The starting design was a nanobody that sat against its target mainly through its third complementarity-determining region (CDR3), with support from CDR1, CDR2 and the framework. The target was a PRC-barrel domain-containing protein from Methanosarcinaceae. Every structure described here was computed, and every effect on binding came from a calculated interface score rather than an experiment.

Target sequence: MSKIFARNLLFNKQVMATDGTEIGTLSNIVVEIKGGHIIDLMVSPNPTFDVSRYKKEDNYILIPFDSVSAIKDYIIIDKMKARV

Starting nanobody sequence: EVQLVESGGGLVQAGGSLRLSCAASGRTSGIQVTGWFRQAPGKERTFVARILRSSGSTYYADSVKGRFTISRDNAKNTVYLQMNSLKPEDTAIYYCAALSRGSSGRWFLYWGQGTQVTVSS

Co-folded model of the target and the binder:
Amino acid sequence: MSKIFARNLLFNKQVMATDGTEIGTLSNIVVEIKGGHIIDLMVSPNPTFDVSRYKKEDNYILIPFDSVSAIKDYIIIDKMKARV
Amino acid sequence: EVQLVESGGGLVQAGGSLRLSCAASGRTSGIQVTGWFRQAPGKERTFVARILRSSGSTYYADSVKGRFTISRDNAKNTVYLQMNSLKPEDTAIYYCAALSRGSSGRWFLYWGQGTQVTVSS
Repeated sequence: MSKIFARNLLFNKQVMATDGTEIGTLSNIVVEIKGGHIIDLMVSPNPTFDVSRYKKEDNYILIPFDSVSAIKDYIIIDKMKARV
Repeated sequence: EVQLVESGGGLVQAGGSLRLSCAASGRTSGIQVTGWFRQAPGKERTFVARILRSSGSTYYADSVKGRFTISRDNAKNTVYLQMNSLKPEDTAIYYCAALSRGSSGRWFLYWGQGTQVTVSS
């Protein structure tokens, strides 16, 4: 049961870049079972957001959790760390 | 690192109340979200409630809305779950979880050991 519980801690939070770009809505997170390290955000991107530089899975983009700079009203990411 | 210890579980009759505590220790300054999950016998662990450290914003599973209240005391590094109008289906082991940024800038999900809540009819 390595993933399904963690997404609700951040359920429905919006994801924004440090430059103010609105990226999308969090759908899930990917967690390493041992050690509890969180690997990725699974984000449903806003229709206007350019996803060309991001890892994709189905209709989601995967953003490395290590690119997160803050979790407040928004999940704030650094786009330079997040892009592929 | 971060250690989470739950307390306040016990046996209570239906309609009763309990207050659970989740005390955090260690490198608690990185904790951004704390929440409660529960696991009934033979079932998977399911979400109950969470609270954001920065704003105090809360979010609840539909099954507990209006009956449970999550709150915090940042000075004590403790998060509480007030459980009112308890039902037999609330019987479970209750786990505290915290989402924290470590000193390396990496993010971790920590779990407590759990506290048993038993609601008798």

Residues are numbered sequentially along each chain, not by an antibody scheme. In CDR3, Trp107 and Leu109 made backbone-to-backbone hydrogen bonds with target Ile38 and Gly36, respectively, while Leu99 and Trp107 covered a nonpolar patch that included target Ile38, Phe65 and Ile71. Binder Val33, Phe37 and Arg50 gathered around Leu9 in another target loop. Each design was made from the best so far, called the template, and compared with it.

The first design carried L52W in CDR2, where the leucine only grazed target Lys13 and Lys72. It was inferior by the score, and the mutation was dropped. The model could not place this variant with confidence, so its contacts were unknown. A bulky indole may have been hard to fit beside the lysines.

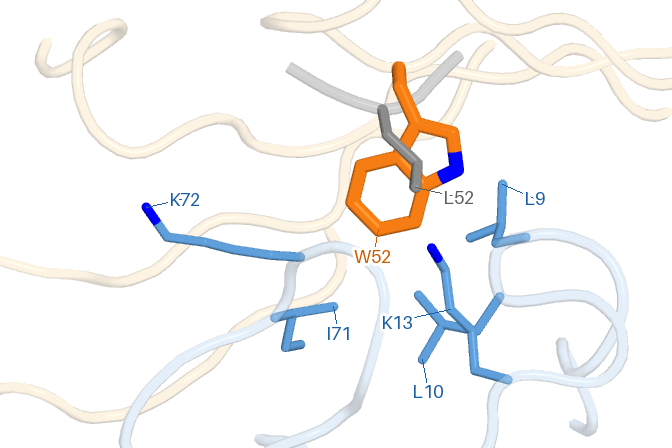
L52W is shown near target Lys13 and Lys72, with the old side chain gray, the new one orange and target residues blue, as in all close-ups. The close-ups each come from a single predicted structure, whose polar contacts are dashed; the description keeps to bonds found in a majority of the models.

Next came R50L+G105S+W107F. Arg50 in CDR2 lay against target Leu9 and hydrogen-bonded to its backbone, while Gly105 in CDR3 brushed target Asp66. Trp107 contacted target Ile38, Phe65, Val68 and Ile71 and also bonded to the Val68 backbone. By the score this design was inferior, and it had no reliable pose. Leucine and phenylalanine lack side-chain hydrogen-bond donors, which could have mattered against exposed backbone, but no single mutation could be blamed.

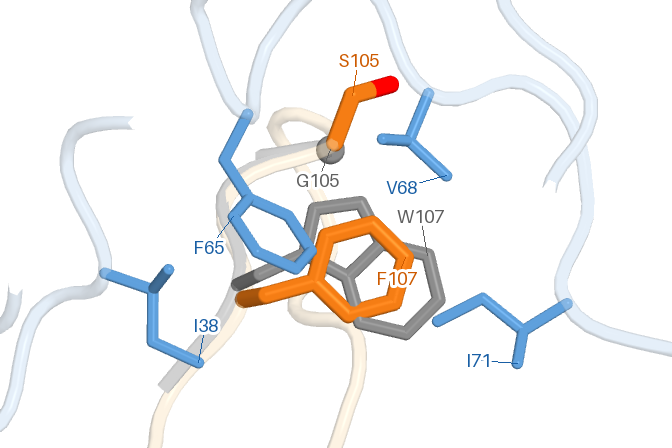
W107F and G105S are shown with target Ile38, Phe65, Val68 and Ile71.

R50K+Y59R+A97L changed the same arginine, along with CDR2 Tyr59, which rested on target Phe11, and CDR3 Ala97, which scarcely reached target Leu9. The result was inferior to the template by the score, with an uncertain placement. Lysine keeps the charge of arginine but not its hydrogen-bonding geometry, and leucine needs more room than alanine. Either could have contributed.

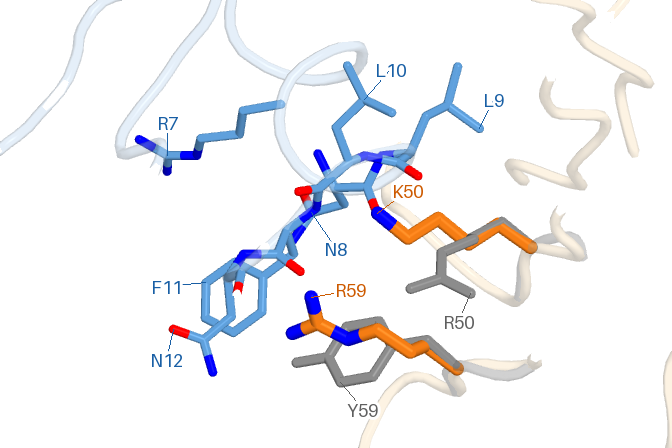
R50K and Y59R are shown near target Leu9 and Phe11, with the variant laid onto the template's pose.

In R50V+Y59L+R106K, aliphatic side chains replaced the binder residues touching target Leu9 and Phe11. Lysine replaced CDR3 Arg106, which lay along target His37 and hydrogen-bonded to it. This combination also proved inferior by the score. No dependable arrangement emerged, though valine could not have reproduced a hydrogen bond from the Arg50 side chain.

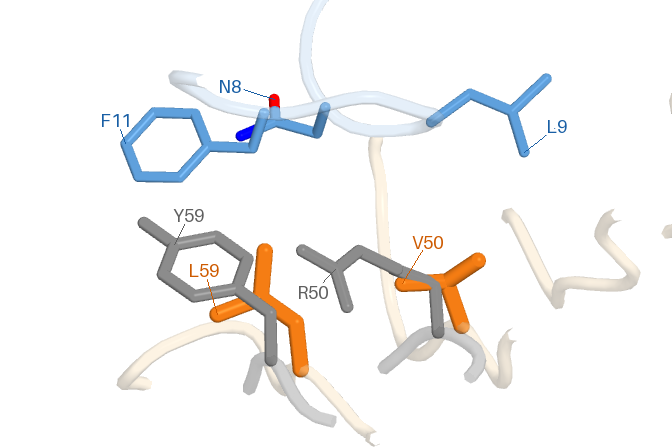
R50V and Y59L appear beside target Asn8, Leu9 and Phe11.

G35Y+F108Y introduced tyrosines at the binder's Gly35, a CDR1 residue in faint contact with target Leu9, and at CDR3 Phe108, which leaned on target Gly36 and His37. The template remained superior by the score, and the variant's pose was unresolved. Replacing glycine with a large ring could have caused crowding, although the added hydroxyl at position 108 was not tested separately.

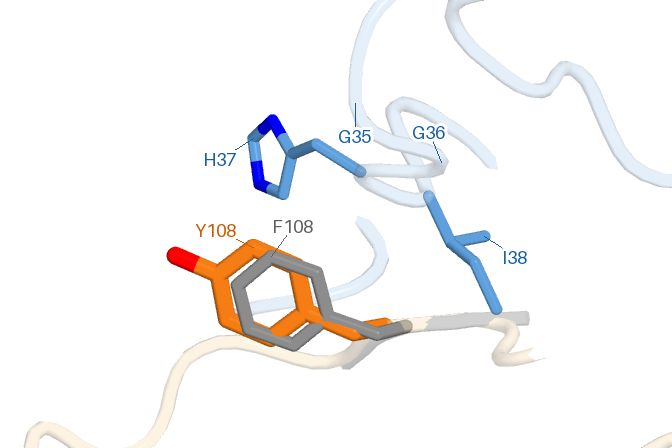
F108Y is shown with the target loop from Gly35 to Ile38.

The next design was S55H+S100A+L109Y. Ser55 in CDR2 lightly touched target Asp73, and Ser100 in CDR3 had no consistent partner. Leu109 rested on target Ile38 beside its backbone bond to Gly36. This design was superior by the score and became the template.

Tyr109 kept those contacts, added hydrogen bonds to the backbone of target Arg7 and Leu9, and packed against Asn8, Leu9 and Ile29. His55 remained marginal, and Ala100 had no steady contact. Elsewhere, binder Val33 and Arg50 gained contact with target Leu10, and binder Phe37 with target Arg7. Binder Phe47 left target Asn8, and binder Arg101 lost its bonds to the backbone of target Val68 and Ser69. The tyrosine offered a plausible explanation, since its ring could cover nonpolar surface while its hydroxyl reached loop backbone, but the gain belonged to the mutations as a set.

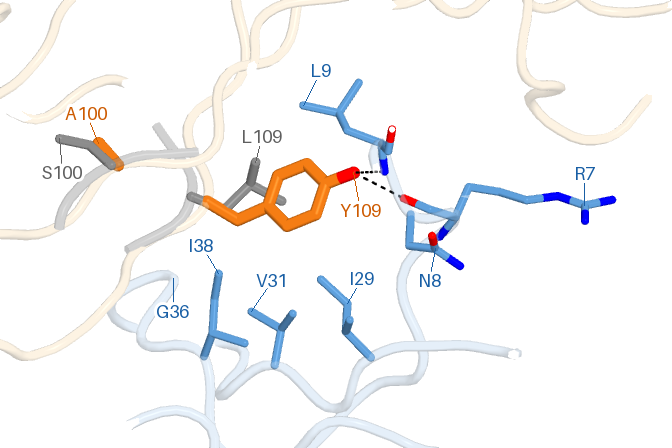
L109Y and S100A are shown with target Arg7, Asn8, Leu9, Ile29, Gly36 and Ile38.

On this template, Y59E exchanged the CDR2 ring lying on target Phe11 for a carboxylate. The design was far superior by the score, and the mutation was carried forward. Glu59 had no steady target contact, binder Val33 lost its packing against target Leu10, and binder Ser54 lost a hydrogen bond to the backbone of target Ile71. These contacts did not explain the large gain.

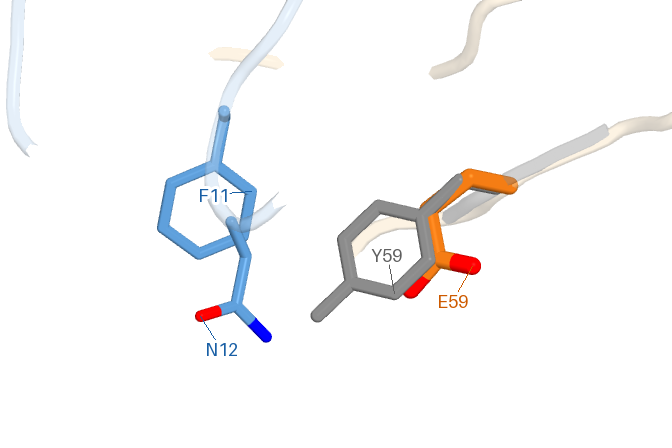
Y59E is shown near target Phe11 and Asn12.

R50N+S54G+R106N shortened three side chains. Arg50 now bonded to the backbone of target Leu9 and Phe11 and lay against Leu9 and Lys13, close to the lysine's like charge. Ser54 in CDR2 skimmed target Ile71 and Lys72, and Arg106 still engaged target His37. By the score the design was far inferior, and it could not be placed reliably. Asparagine may have been too short to replace the arginines, outweighing any relief of charge repulsion.

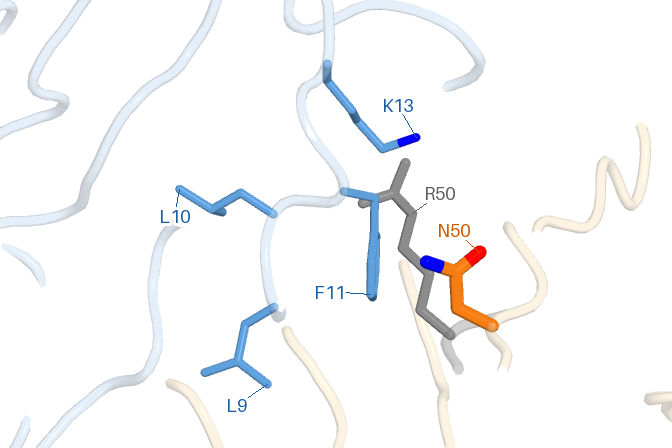
R50N appears with target Leu9, Leu10, Phe11 and Lys13.

R50Y+L99F+R106H put rings in place of those same arginines and of CDR3 Leu99, which nestled against target Leu10, Ile38 and Phe65. It came out far inferior by the score, without a trustworthy pose. Rigid rings may have fitted poorly where more adaptable side chains had sat. Every design replacing Arg50 had lost ground, though always with other mutations present.

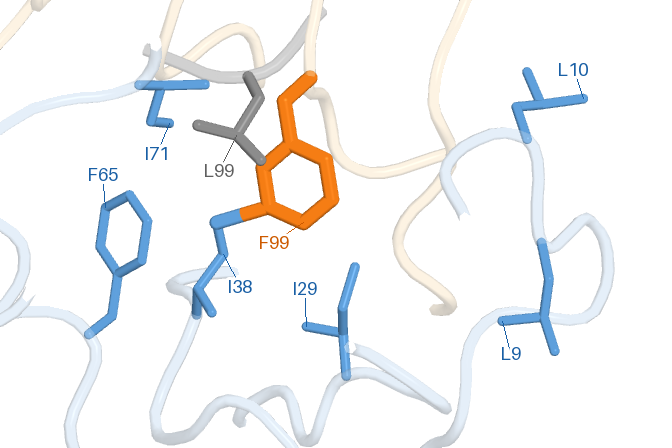
L99F is shown among target Leu10, Ile38, Phe65 and Ile71.

L52W+H55S revisited tryptophan at the leucine that grazed target Lys13 and Lys72, and restored serine where His55 just reached target Asp73. The template was far superior by the score, and the variant's contacts could not be established. The earlier result for L52W alone made the tryptophan a likely contributor, leaving the value of His55 unsettled.

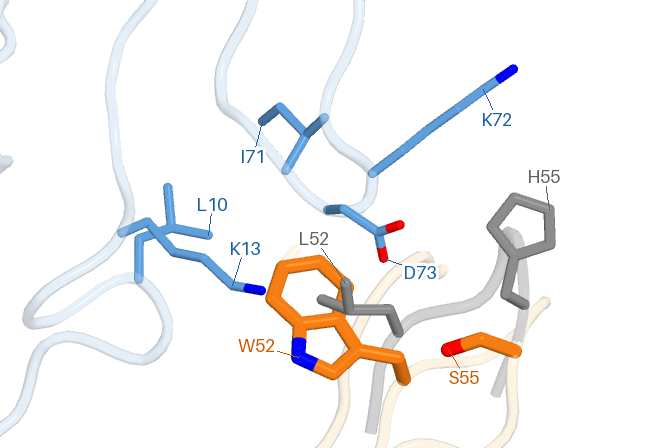
L52W and H55S are shown with target Lys13, Lys72 and Asp73.

L99Y changed only the leucine lying against target Leu10, Ile38 and Phe65. This design was far inferior by the score. Although no convincing pose was found, the single mutation showed that the position was sensitive. Tyrosine was probably too large, or its hydroxyl too polar, for this hydrophobic site.

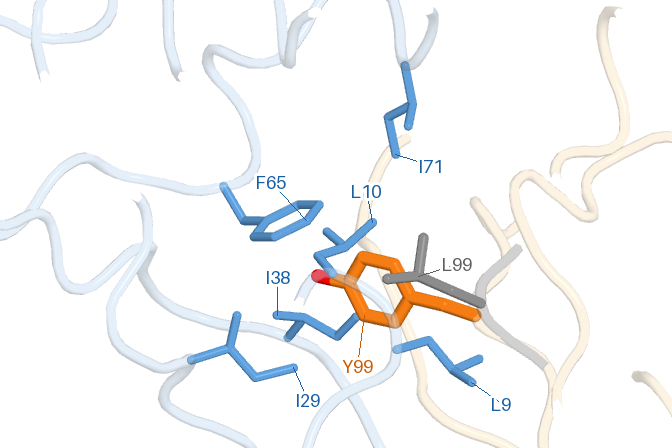
L99Y is shown near target Leu10, Ile38 and Phe65, with the variant overlaid on the template's pose.

A97Y replaced the alanine at the base of CDR3, which in this template packed against target Leu9. The score rated it far inferior, and its placement was uncertain. A methyl group may have been all that fitted comfortably there, consistent with the earlier loss by a design containing A97L.

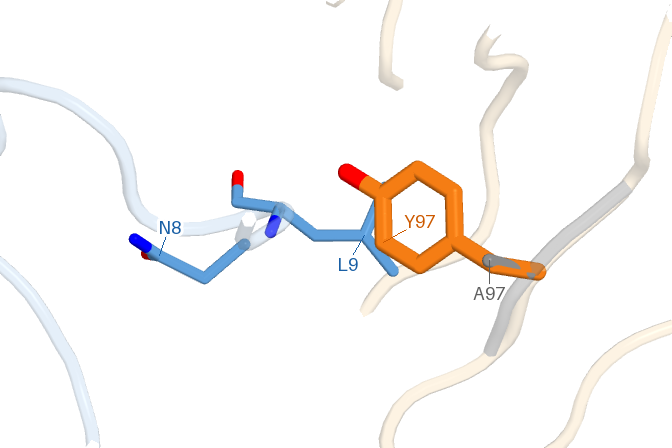
A97Y is shown beside target Asn8 and Leu9, with the variant superimposed on the template's pose.

G35A+L52S+Y109F altered two peripheral binder residues, Gly35 near target Leu9 and Leu52 near target Lys13 and Lys72. It also removed the hydroxyl of Tyr109, a residue that bonded to the backbone of target Leu9 and Gly36 and touched Asn8, Leu9, Ile29 and Ile38. The design was far inferior by the score and yielded no secure pose. Loss of the hydroxyl's hydrogen bond was a reasonable suspect, but the other mutations could have shared the cost.

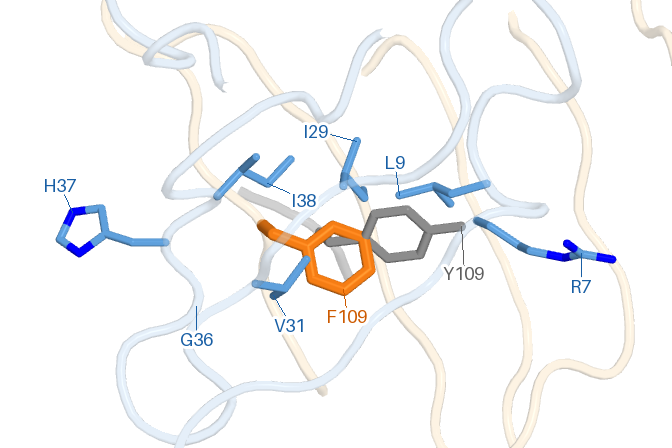
Y109F appears with target Arg7, Leu9, Ile29, Gly36 and Ile38.

E59R+L99I reversed the charge of Glu59, which had no regular target partner, and substituted an isomer for the leucine touching target Leu10, Ile38 and Phe65. By the score it was superior, so both mutations entered the template. Arg59 lay against target Phe11. Ile99 kept target Leu10 and Ile38 but traded Phe65 for Leu9, while binder Ala97 stopped packing against Leu9.

Isoleucine branches closer to the backbone, which may have suited this site without adding bulk, and arginine can lie along an aromatic face. Neither mutation was isolated. Since both glutamate and arginine appeared at position 59 in improved designs, no simple charge rule followed.

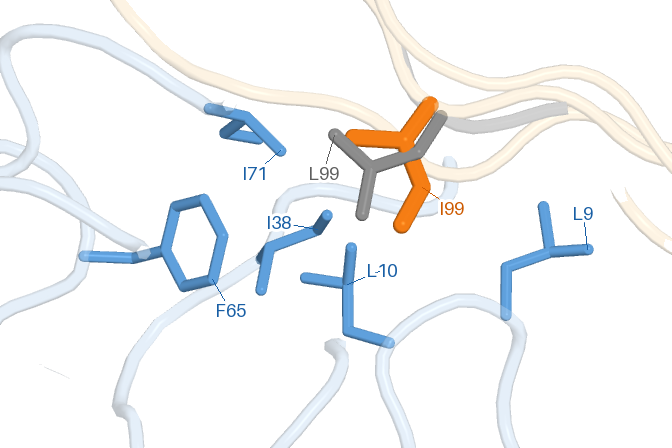
L99I is shown among target Leu9, Leu10, Ile38 and Phe65.

R59Y+F108H+Y109V changed the arginine on target Phe11, the phenylalanine on target Gly36 and His37, and the tyrosine now spanning target Leu9, Ile29, Val31 and Ile38. The outcome was far inferior by the score. Tyr59 and His108 kept their predecessors' partners. Val109 retained target Val31, Ile38 and the backbone bond to Gly36, but lost Ile29 and both the packing and the hydrogen bond at Leu9. Valine was apparently too short to bridge the two target loops. Restoring Tyr59 may also have hurt, given the earlier gain on replacing it.

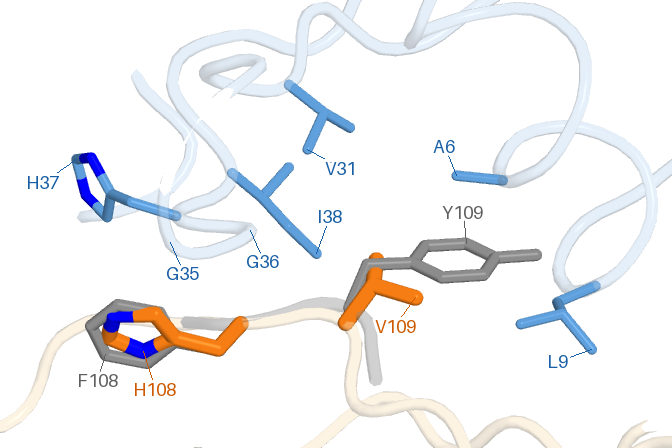
Y109V and F108H are shown with target Leu9, Val31, Gly36, His37 and Ile38.

L52W+I99L placed tryptophan at the leucine bordering target Lys13 and Lys72, and returned leucine to the site where Ile99 touched target Leu9, Leu10 and Ile38. It was far inferior to the template by the score, with no well-defined pose. All designs containing Trp52 had fared poorly, so this loss could not establish how much the isoleucine mattered.

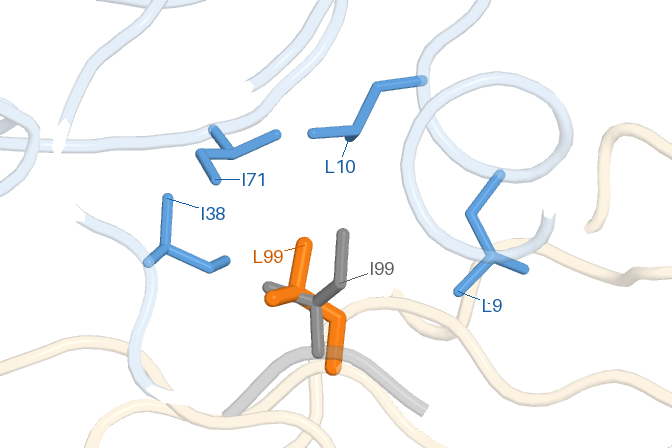
I99L appears beside target Leu9, Leu10, Ile38 and Ile71.

The best design overall was the template produced by E59R+L99I. It differed from the start by S55H+Y59R+L99I+S100A+L109Y, was far superior to it by the score, and had a confidently predicted interface.

Final nanobody sequence: EVQLVESGGGLVQAGGSLRLSCAASGRTSGIQVTGWFRQAPGKERTFVARILRSHGSTRYADSVKGRFTISRDNAKNTVYLQMNSLKPEDTAIYYCAAIARGSSGRWFYYWGQGTQVTVSS

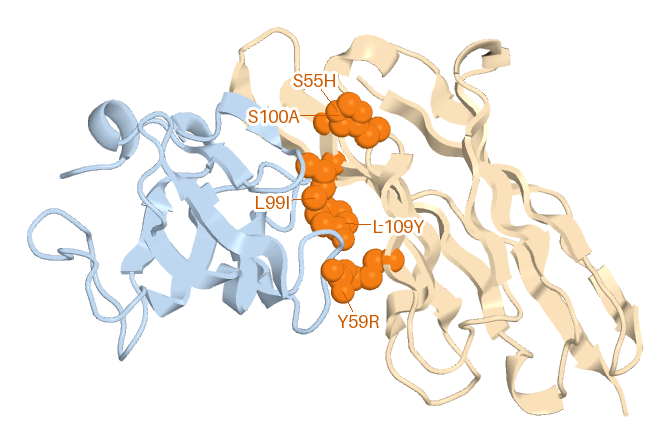
The whole final complex is shown with the target pale blue, the binder pale orange and the side chains that differ from the start as orange spheres.

Against this target, the predictions favored a CDR3 that combined backbone pairing with close hydrophobic packing. Binder Trp107 and Tyr109 paired with the backbone of target Ile38 and Gly36, with Arg106 and Phe108 resting on target His37. At positions 107 and 109, the favored side chains were aromatics able to donate a hydrogen bond: tryptophan reaching the backbone of target Val68, and tyrosine that of target Leu9. Position 99 suited a medium-sized aliphatic residue, isoleucine in the best design. Binder Val33, Phe37 and Arg50 completed the packing around target Leu9. At position 59, glutamate was favored over tyrosine, and arginine did well alongside Ile99.

The predictions most clearly disfavored tryptophan at binder position 52 and tyrosine at 97 or 99, each tested alone. On the weaker evidence of combined mutations, they also argued against enlarging binder Gly35, replacing Arg50, Arg106, Trp107 or Phe108, and removing the ring or hydroxyl of Tyr109.